A minibinder against a RimI-like acetylase

The starting design was a 69-residue minibinder that lay along an exposed strand of the ribosomal protein S18 acetylase RimI-like enzyme from Actinomycetes. All structures and outcomes described here were predicted by computation, and none was measured experimentally.

Target sequence: MRQLTIAFHVRELRAADLPGCGWSGSASHLRNVAWQLERSEVEYLAACPPSDVPLAKGGIDYAVTPGAGTLFQLAVHPAVQSCGIGGLLVATAEQRIRARGLSAAELAVEEDNPRAHALYERLGYVAYGRKPDAWDEDGVRYETMCTLMRKPLS

Starting design: MKITKAIIKLPGVTLPVKLIDLGNDEFELKIFYKTDEELEKVIKQFEKLKKGNLGVEIEFDDEEEEEDE

Folding the sequences together gives this model.
Amino acid sequence: MRQLTIAFHVRELRAADLPGCGWSGSASHLRNVAWQLERSEVEYLAACPPSDVPLAKGGIDYAVTPGAGTLFQLAVHPAVQSCGIGGLLVATAEQRIRARGLSAAELAVEEDNPRAHALYERLGYVAYGRKPDAWDEDGVRYETMCTLMRKPLS
Amino acid sequence: MKITKAIIKLPGVTLPVKLIDLGNDEFELKIFYKTDEELEKVIKQFEKLKKGNLGVEIEFDDEEEEEDE
Repeated sequence: MRQLTIAFHVRELRAADLPGCGWSGSASHLRNVAWQLERSEVEYLAACPPSDVPLAKGGIDYAVTPGAGTLFQLAVHPAVQSCGIGGLLVATAEQRIRARGLSAAELAVEEDNPRAHALYERLGYVAYGRKPDAWDEDGVRYETMCTLMRKPLS
Repeated sequence: MKITKAIIKLPGVTLPVKLIDLGNDEFELKIFYKTDEELEKVIKQFEKLKKGNLGVEIEFDDEEEEEDE
């Protein structure tokens, strides 16, 4: 049996990365990410191969729930989806939350995304509520319902 | 060191992978294949990433040699 090995590192996402992150969302999404990077309450991670161009990214917002970090905008490049990178990025985020002395990780997942819901259940997240969410994309208002999920970090 | 078993989906084939958490914000993705056709599909997938200026370095293991007894 033969193998290929690709080495990755995790670092903070930088504004200079965003031109290479078109795979992760629209121009409107990337403008929001740029704004998030200016917030001191946000830690935004990138997983990069040796080129240092991100293949996965995701943020942690520490201002949503006291005592918790809230994961948001998690995305993995389509060419490397299903490889476990999403779960590794979540685990990295959880370590960053623990390092800040916090005891929970939270997230919201759209109700019409059962694959993501199943992933977070496998990672130890448990549903505890629902909330509406909405955003504008290319001049169109989108509305959805999200399941709120939480994982204790001990 | 943590190891997660997963898959990568390529046109017409699914290959096993291992995601190896090395700690200190480092990890490796190991993609396992058997045939030259499978290798070509992996390379083509990562050529798409390279066209996006991803600069992925692909490392091949040496083939094992059989020893006579």

The binder's third strand and the loop before it paired with the target, the backbones of D25, F27, L29, I31 and Y33 hydrogen bonding to target V10, F8, I6, L4 and R2, respectively. On one side, the binder's first two strands covered the target from S82 to L88. On the other, its helix rested against target L4, I6, L55, H77, A79 and V80, and its tail ran alongside target Q3 to I6.

1. The substitution F32L, in the third strand, left predicted binding about the same as in the starting design. Leucine lay against target M1 and Q3 just as phenylalanine had, suggesting that these contacts did not need an aromatic ring.

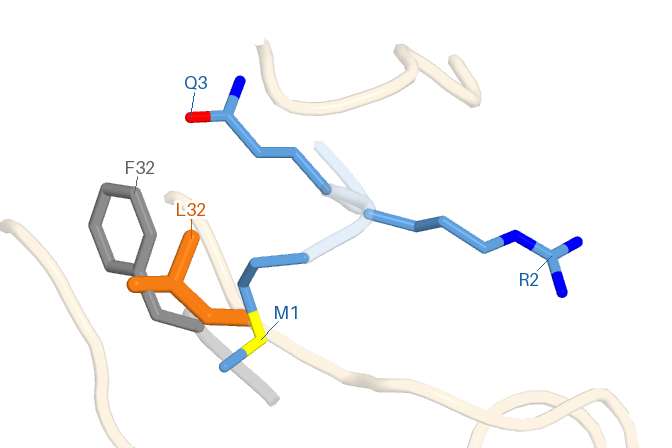
F32L beside target M1, R2 and Q3, with the old side chain in gray, the new one in orange and target residues in blue. Only one of the repeated predictions is pictured each time, with dashes for its possible hydrogen bonds; the text follows the consensus of the predictions, so the two can differ.

2. Y33E, at the end of the same strand, came out far behind in the prediction. Tyrosine had rested on target R2, Q3 and L4 and hydrogen bonded to R2 through both backbone and side chain. The variant could not be placed reliably on the target. Although glutamate might have paired with the arginine, its charge was apparently no substitute for the broad ring.

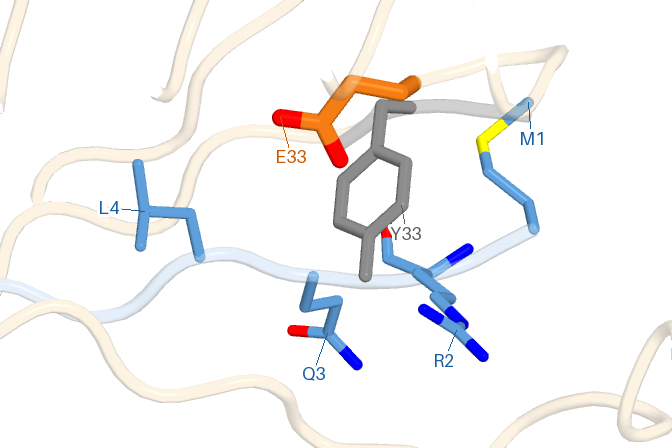
Y33E with target M1, R2, Q3 and L4.

3. In the tail, D61A made little difference to the prediction. Aspartate had formed backbone and side-chain hydrogen bonds with target Q3, whereas alanine simply lay against it. Those bonds seemed to contribute little, and the starting design was kept.

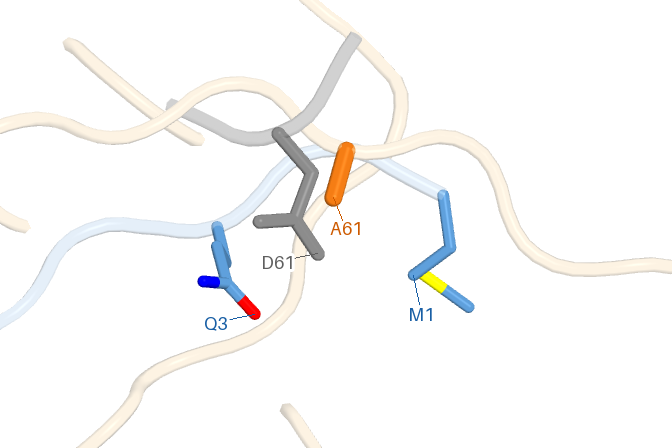
D61A near target M1 and Q3, with the old binder superimposed on the new pose.

4. The charge reversal E26R, in the third strand, came out level with the starting design. Both side chains only grazed target F8 and H9, which probably explained the indifference to charge.

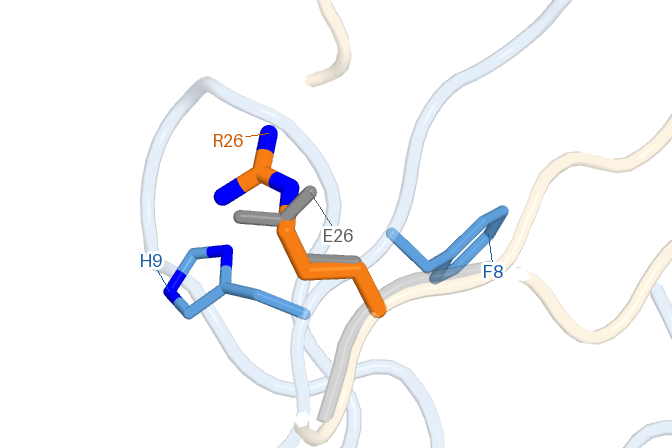
E26R with target F8 and H9.

5. With E26F, predicted binding was essentially unchanged. The ring settled against target H9, which glutamate had only brushed, but the closer contact brought no evident benefit.

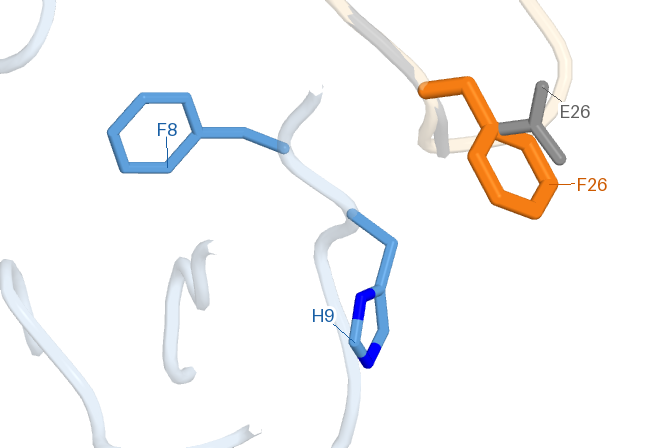
E26F with target F8 and H9.

6. L19M, in the second strand, was predicted to impair binding. Leucine had covered target G84, I85 and L88, and methionine kept only the latter two. Binder D21 also lost target L88, and binder F27 lost target A47 and I85. Branched leucine probably fitted this hydrophobic patch, and supported its neighbours, better than flexible methionine.

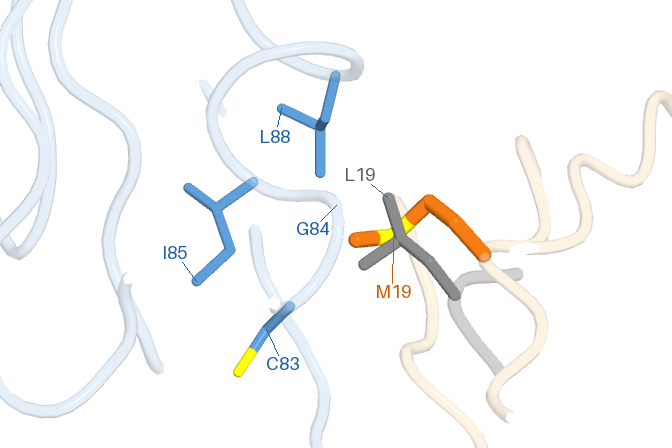
L19M with target C83, G84, I85 and L88.

7. A variant combining V17L in the second strand with D25M in the following loop fell behind in the prediction. Position 17 still touched target C83. Methionine kept the backbone bond to target V10 and reached T92, but gave up aspartate's salt bridge to target R96. Binder L29 gained a contact with target I85, while binder A6, L19 and F27 lost some packing. The missing salt bridge was a plausible cause, though neither substitution was tried alone.

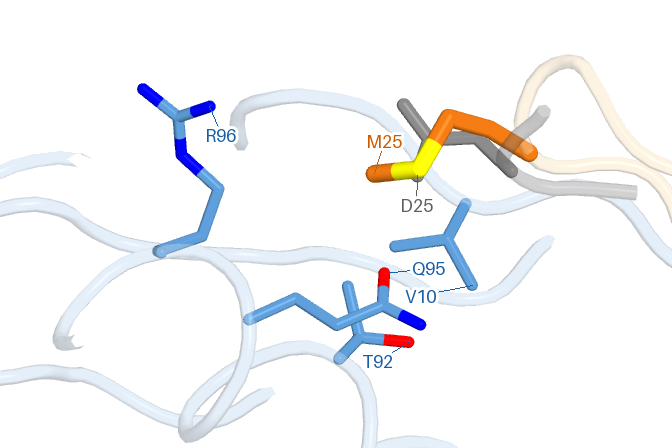
D25M with target V10, T92, Q95 and R96.

8. The prediction placed L19W behind the starting design. Tryptophan kept leucine's partners, reached target F8 and hydrogen bonded to the backbone of target C83. However, binder A6 and V17 lost contact with C83, and binder D21 with target L88. The bulky ring seemed to gain its contacts at its neighbours' expense.

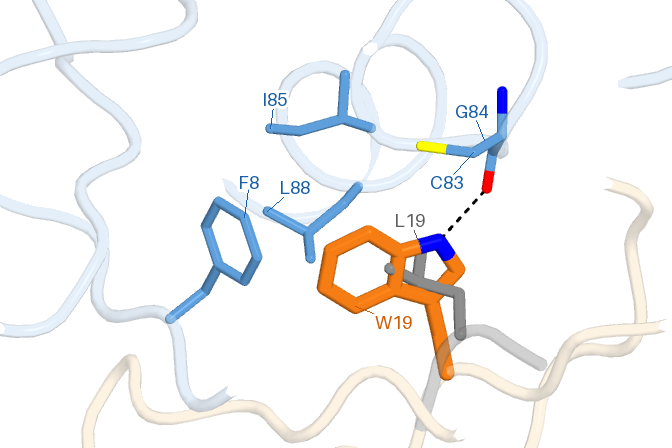
L19W with target F8, C83, G84, I85 and L88.

9. Together, L29W in the third strand and L54W in the helix were predicted to impair binding. Where leucine had packed against target C83, W29 also met I6, F8, V80 and I85 and bonded to the C83 backbone. W54 kept target S51 and L55 and added P49. Meanwhile binder V17, L19 and D21 lost target C83, I85 and L88, respectively. Crowding may have dislodged the second strand, but the effects of the two tryptophans could not be separated.

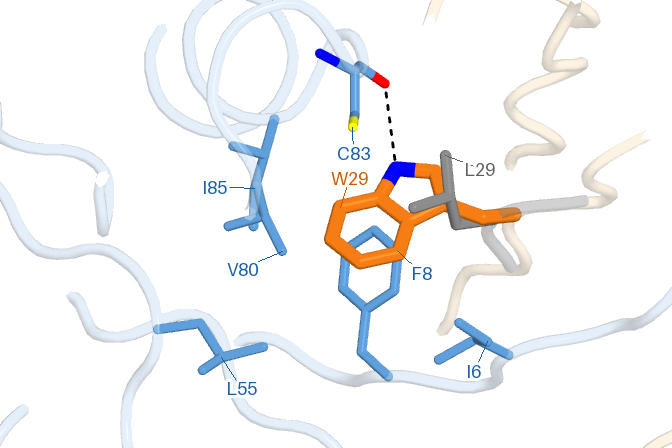
L29W with target I6, F8, L55, V80, C83 and I85.

10. Y33Q was predicted to impair binding severely. No dependable placement on the target emerged, so tyrosine's contacts with target R2, Q3 and L4 had no clear replacement. Since neutral glutamine fared much like glutamate, the loss of the tyrosine ring was a likelier explanation than charge.

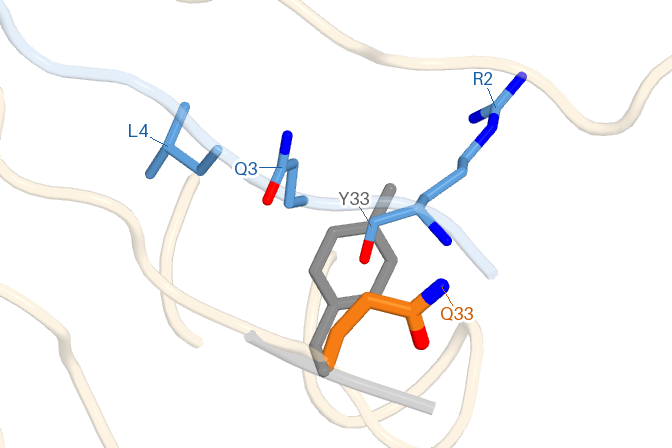
Y33Q with target R2, Q3 and L4.

11. A6G, in the first strand, came out ahead in the prediction and became the best design so far. Alanine had pressed against target C83, whereas glycine only skimmed S82 and C83. The binder shifted, bringing its I7 against target S82 and its K50 against target S51. Removing the methyl group, or freeing the backbone, may have let it settle more comfortably over this target loop.

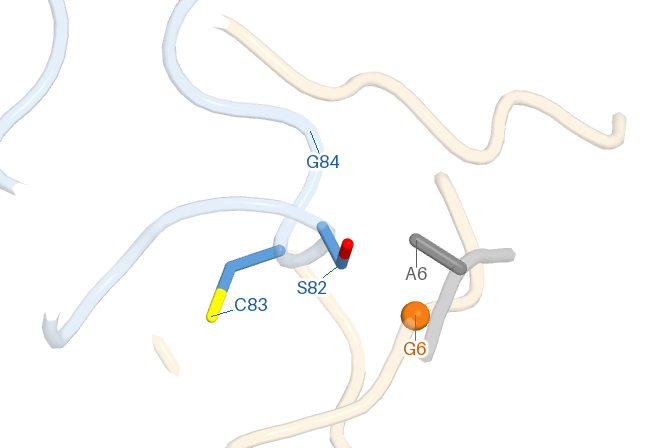
A6G with target S82, C83 and G84.

12. Added to the A6G design, the first-strand substitution T4Y had no appreciable predicted effect and was not retained. Threonine had been at the very edge of contact with target G84. The pose moved, but tyrosine found no lasting partner.

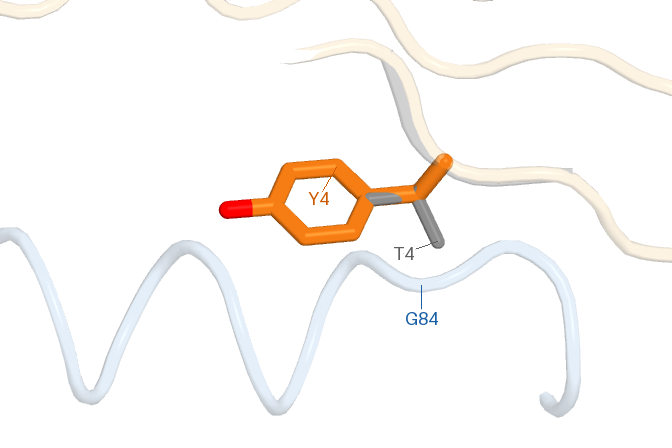
T4Y with target G84.

13. The tail substitutions V56M and E59V came out far behind the best design so far in the prediction. In that design the tail had already left its starting position, with V56 only brushing target W23 and P78, and E59 target Q81. Neither new residue held a stable contact. The binder shifted and its F27 lost target I85, but the local contacts did not explain so large a decline.

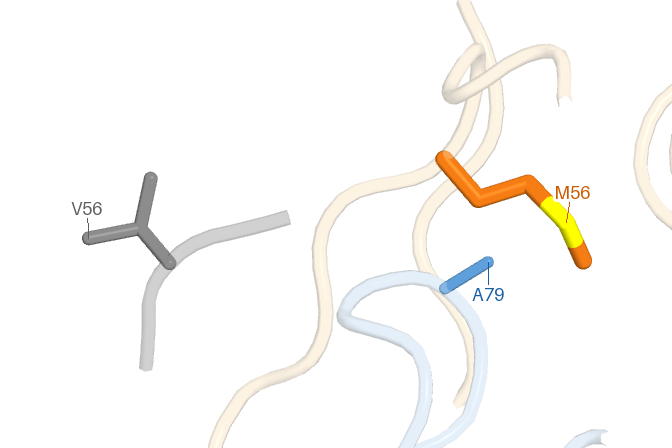
V56M near target A79, with the old binder superimposed on the new pose.

14. F32S in the third strand and F60E in the tail were together predicted to improve binding, and both joined A6G in the best design so far. Serine kept target M1 but let go of Q3. F60 had only grazed target L74, V76 and L119, and glutamate had no regular partner. As the pose shifted, binder L29 gained target I85 and binder K30 gained target Q3. Replacing peripheral aromatic rings with polar groups may have favored a better seating of the strand, although neither substitution could be credited alone.

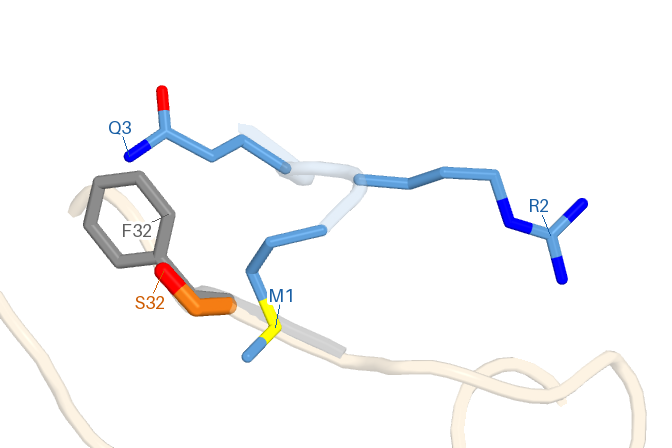
F32S with target M1, R2 and Q3.

15. The pair I58V and D61A left the prediction about level with this new design and was not carried forward. Neither tail position engaged the target consistently before or after, in keeping with the neutral result.

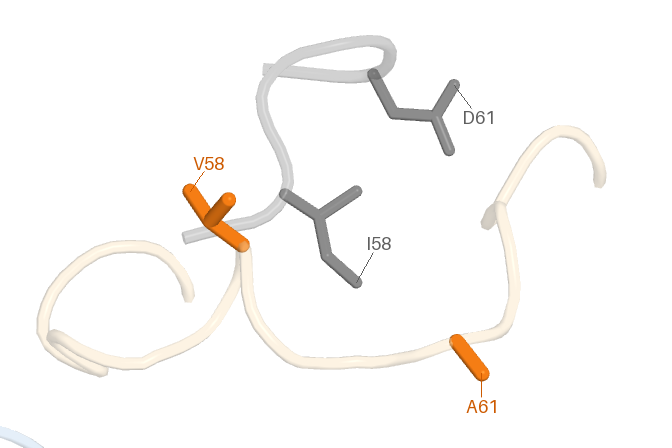
I58V and D61A, with the old binder superimposed on the new pose and no target residue near enough to draw.

16. In the helix, N53Y came out behind in the prediction. Asparagine had nestled against target G20 and V53, while tyrosine made only glancing contact with target S51. Binder V56 gained target L4, but binder I7 and K50 lost the packing that had appeared with A6G. The ring was probably too large for the space asparagine occupied.

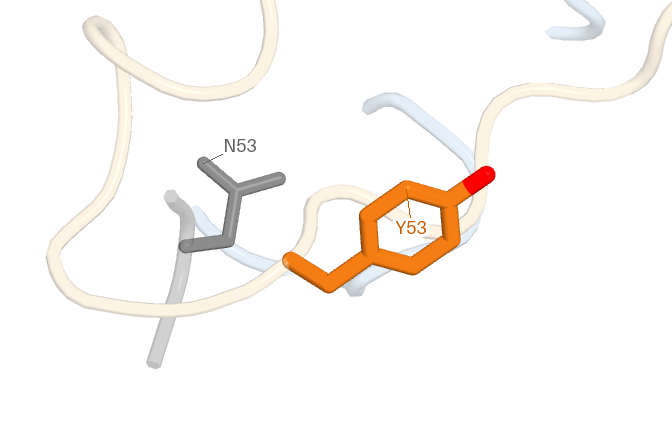
N53Y, with the old binder superimposed on the new pose and no target residue near enough to draw.

17. Combining K34E, just after the third strand, with I58V in the tail neither improved nor impaired predicted binding, and the pair was not kept. Lysine had lain against target M1 and bonded through its backbone to target R2, whereas glutamate scarcely reached R2. Position 58 remained disengaged. In the shifted pose, binder E65 hydrogen bonded to the backbone of target G86, perhaps offsetting the loss.

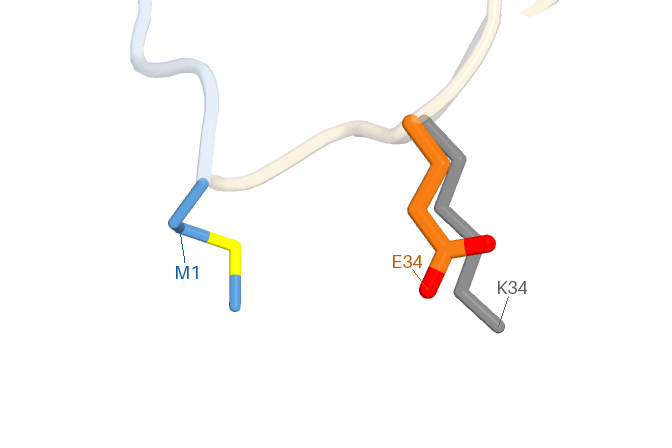
K34E with target M1.

The best design overall was variant 14, which carried A6G, F32S and F60E. It came out ahead of the starting design, and its interface was predicted with confidence.

Final design: MKITKGIIKLPGVTLPVKLIDLGNDEFELKISYKTDEELEKVIKQFEKLKKGNLGVEIEEDDEEEEEDE

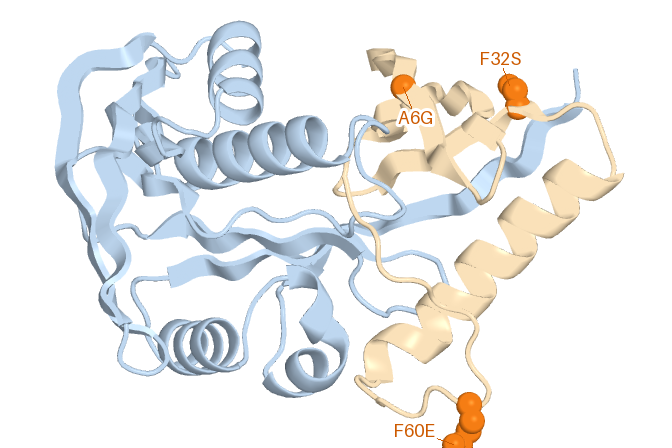
The final complex, with the target in pale blue, the binder in pale orange and the side chains that differed from the start as orange spheres.

The predictions favored a binder that paired its backbone with the target strand from R2 to V10 and covered the adjoining surface with hydrophobic side chains of fitting size. Aromatic F27 and aliphatic L19 and L29 shared the target patch around F8, I85 and L88, while I8 and V17 covered target C83. From the helix, L39 and V42 met target L4, F46 met target I6 and V80, and L49 met target L55, H77 and A79. Acidic D25 and D36 paired with target R96 and R2 at opposite ends of the strand. Many of these roles were inferred from contacts alone. Single substitutions gave direct support for tyrosine at binder position 33, leucine at 19, glycine at 6 and compact asparagine at 53, whereas positions 4, 26, 32 and 61 tolerated change.

The predictions disfavored trading the ring of binder Y33 for a flexible polar side chain, and putting longer or bulkier residues at 19 or 53. Paired substitutions also suggested caution about removing the acid at 25, enlarging 29 and 54, or altering tail positions 56 and 59. A side chain that left its neighbours well seated generally fared better than one that added contacts while disturbing theirs.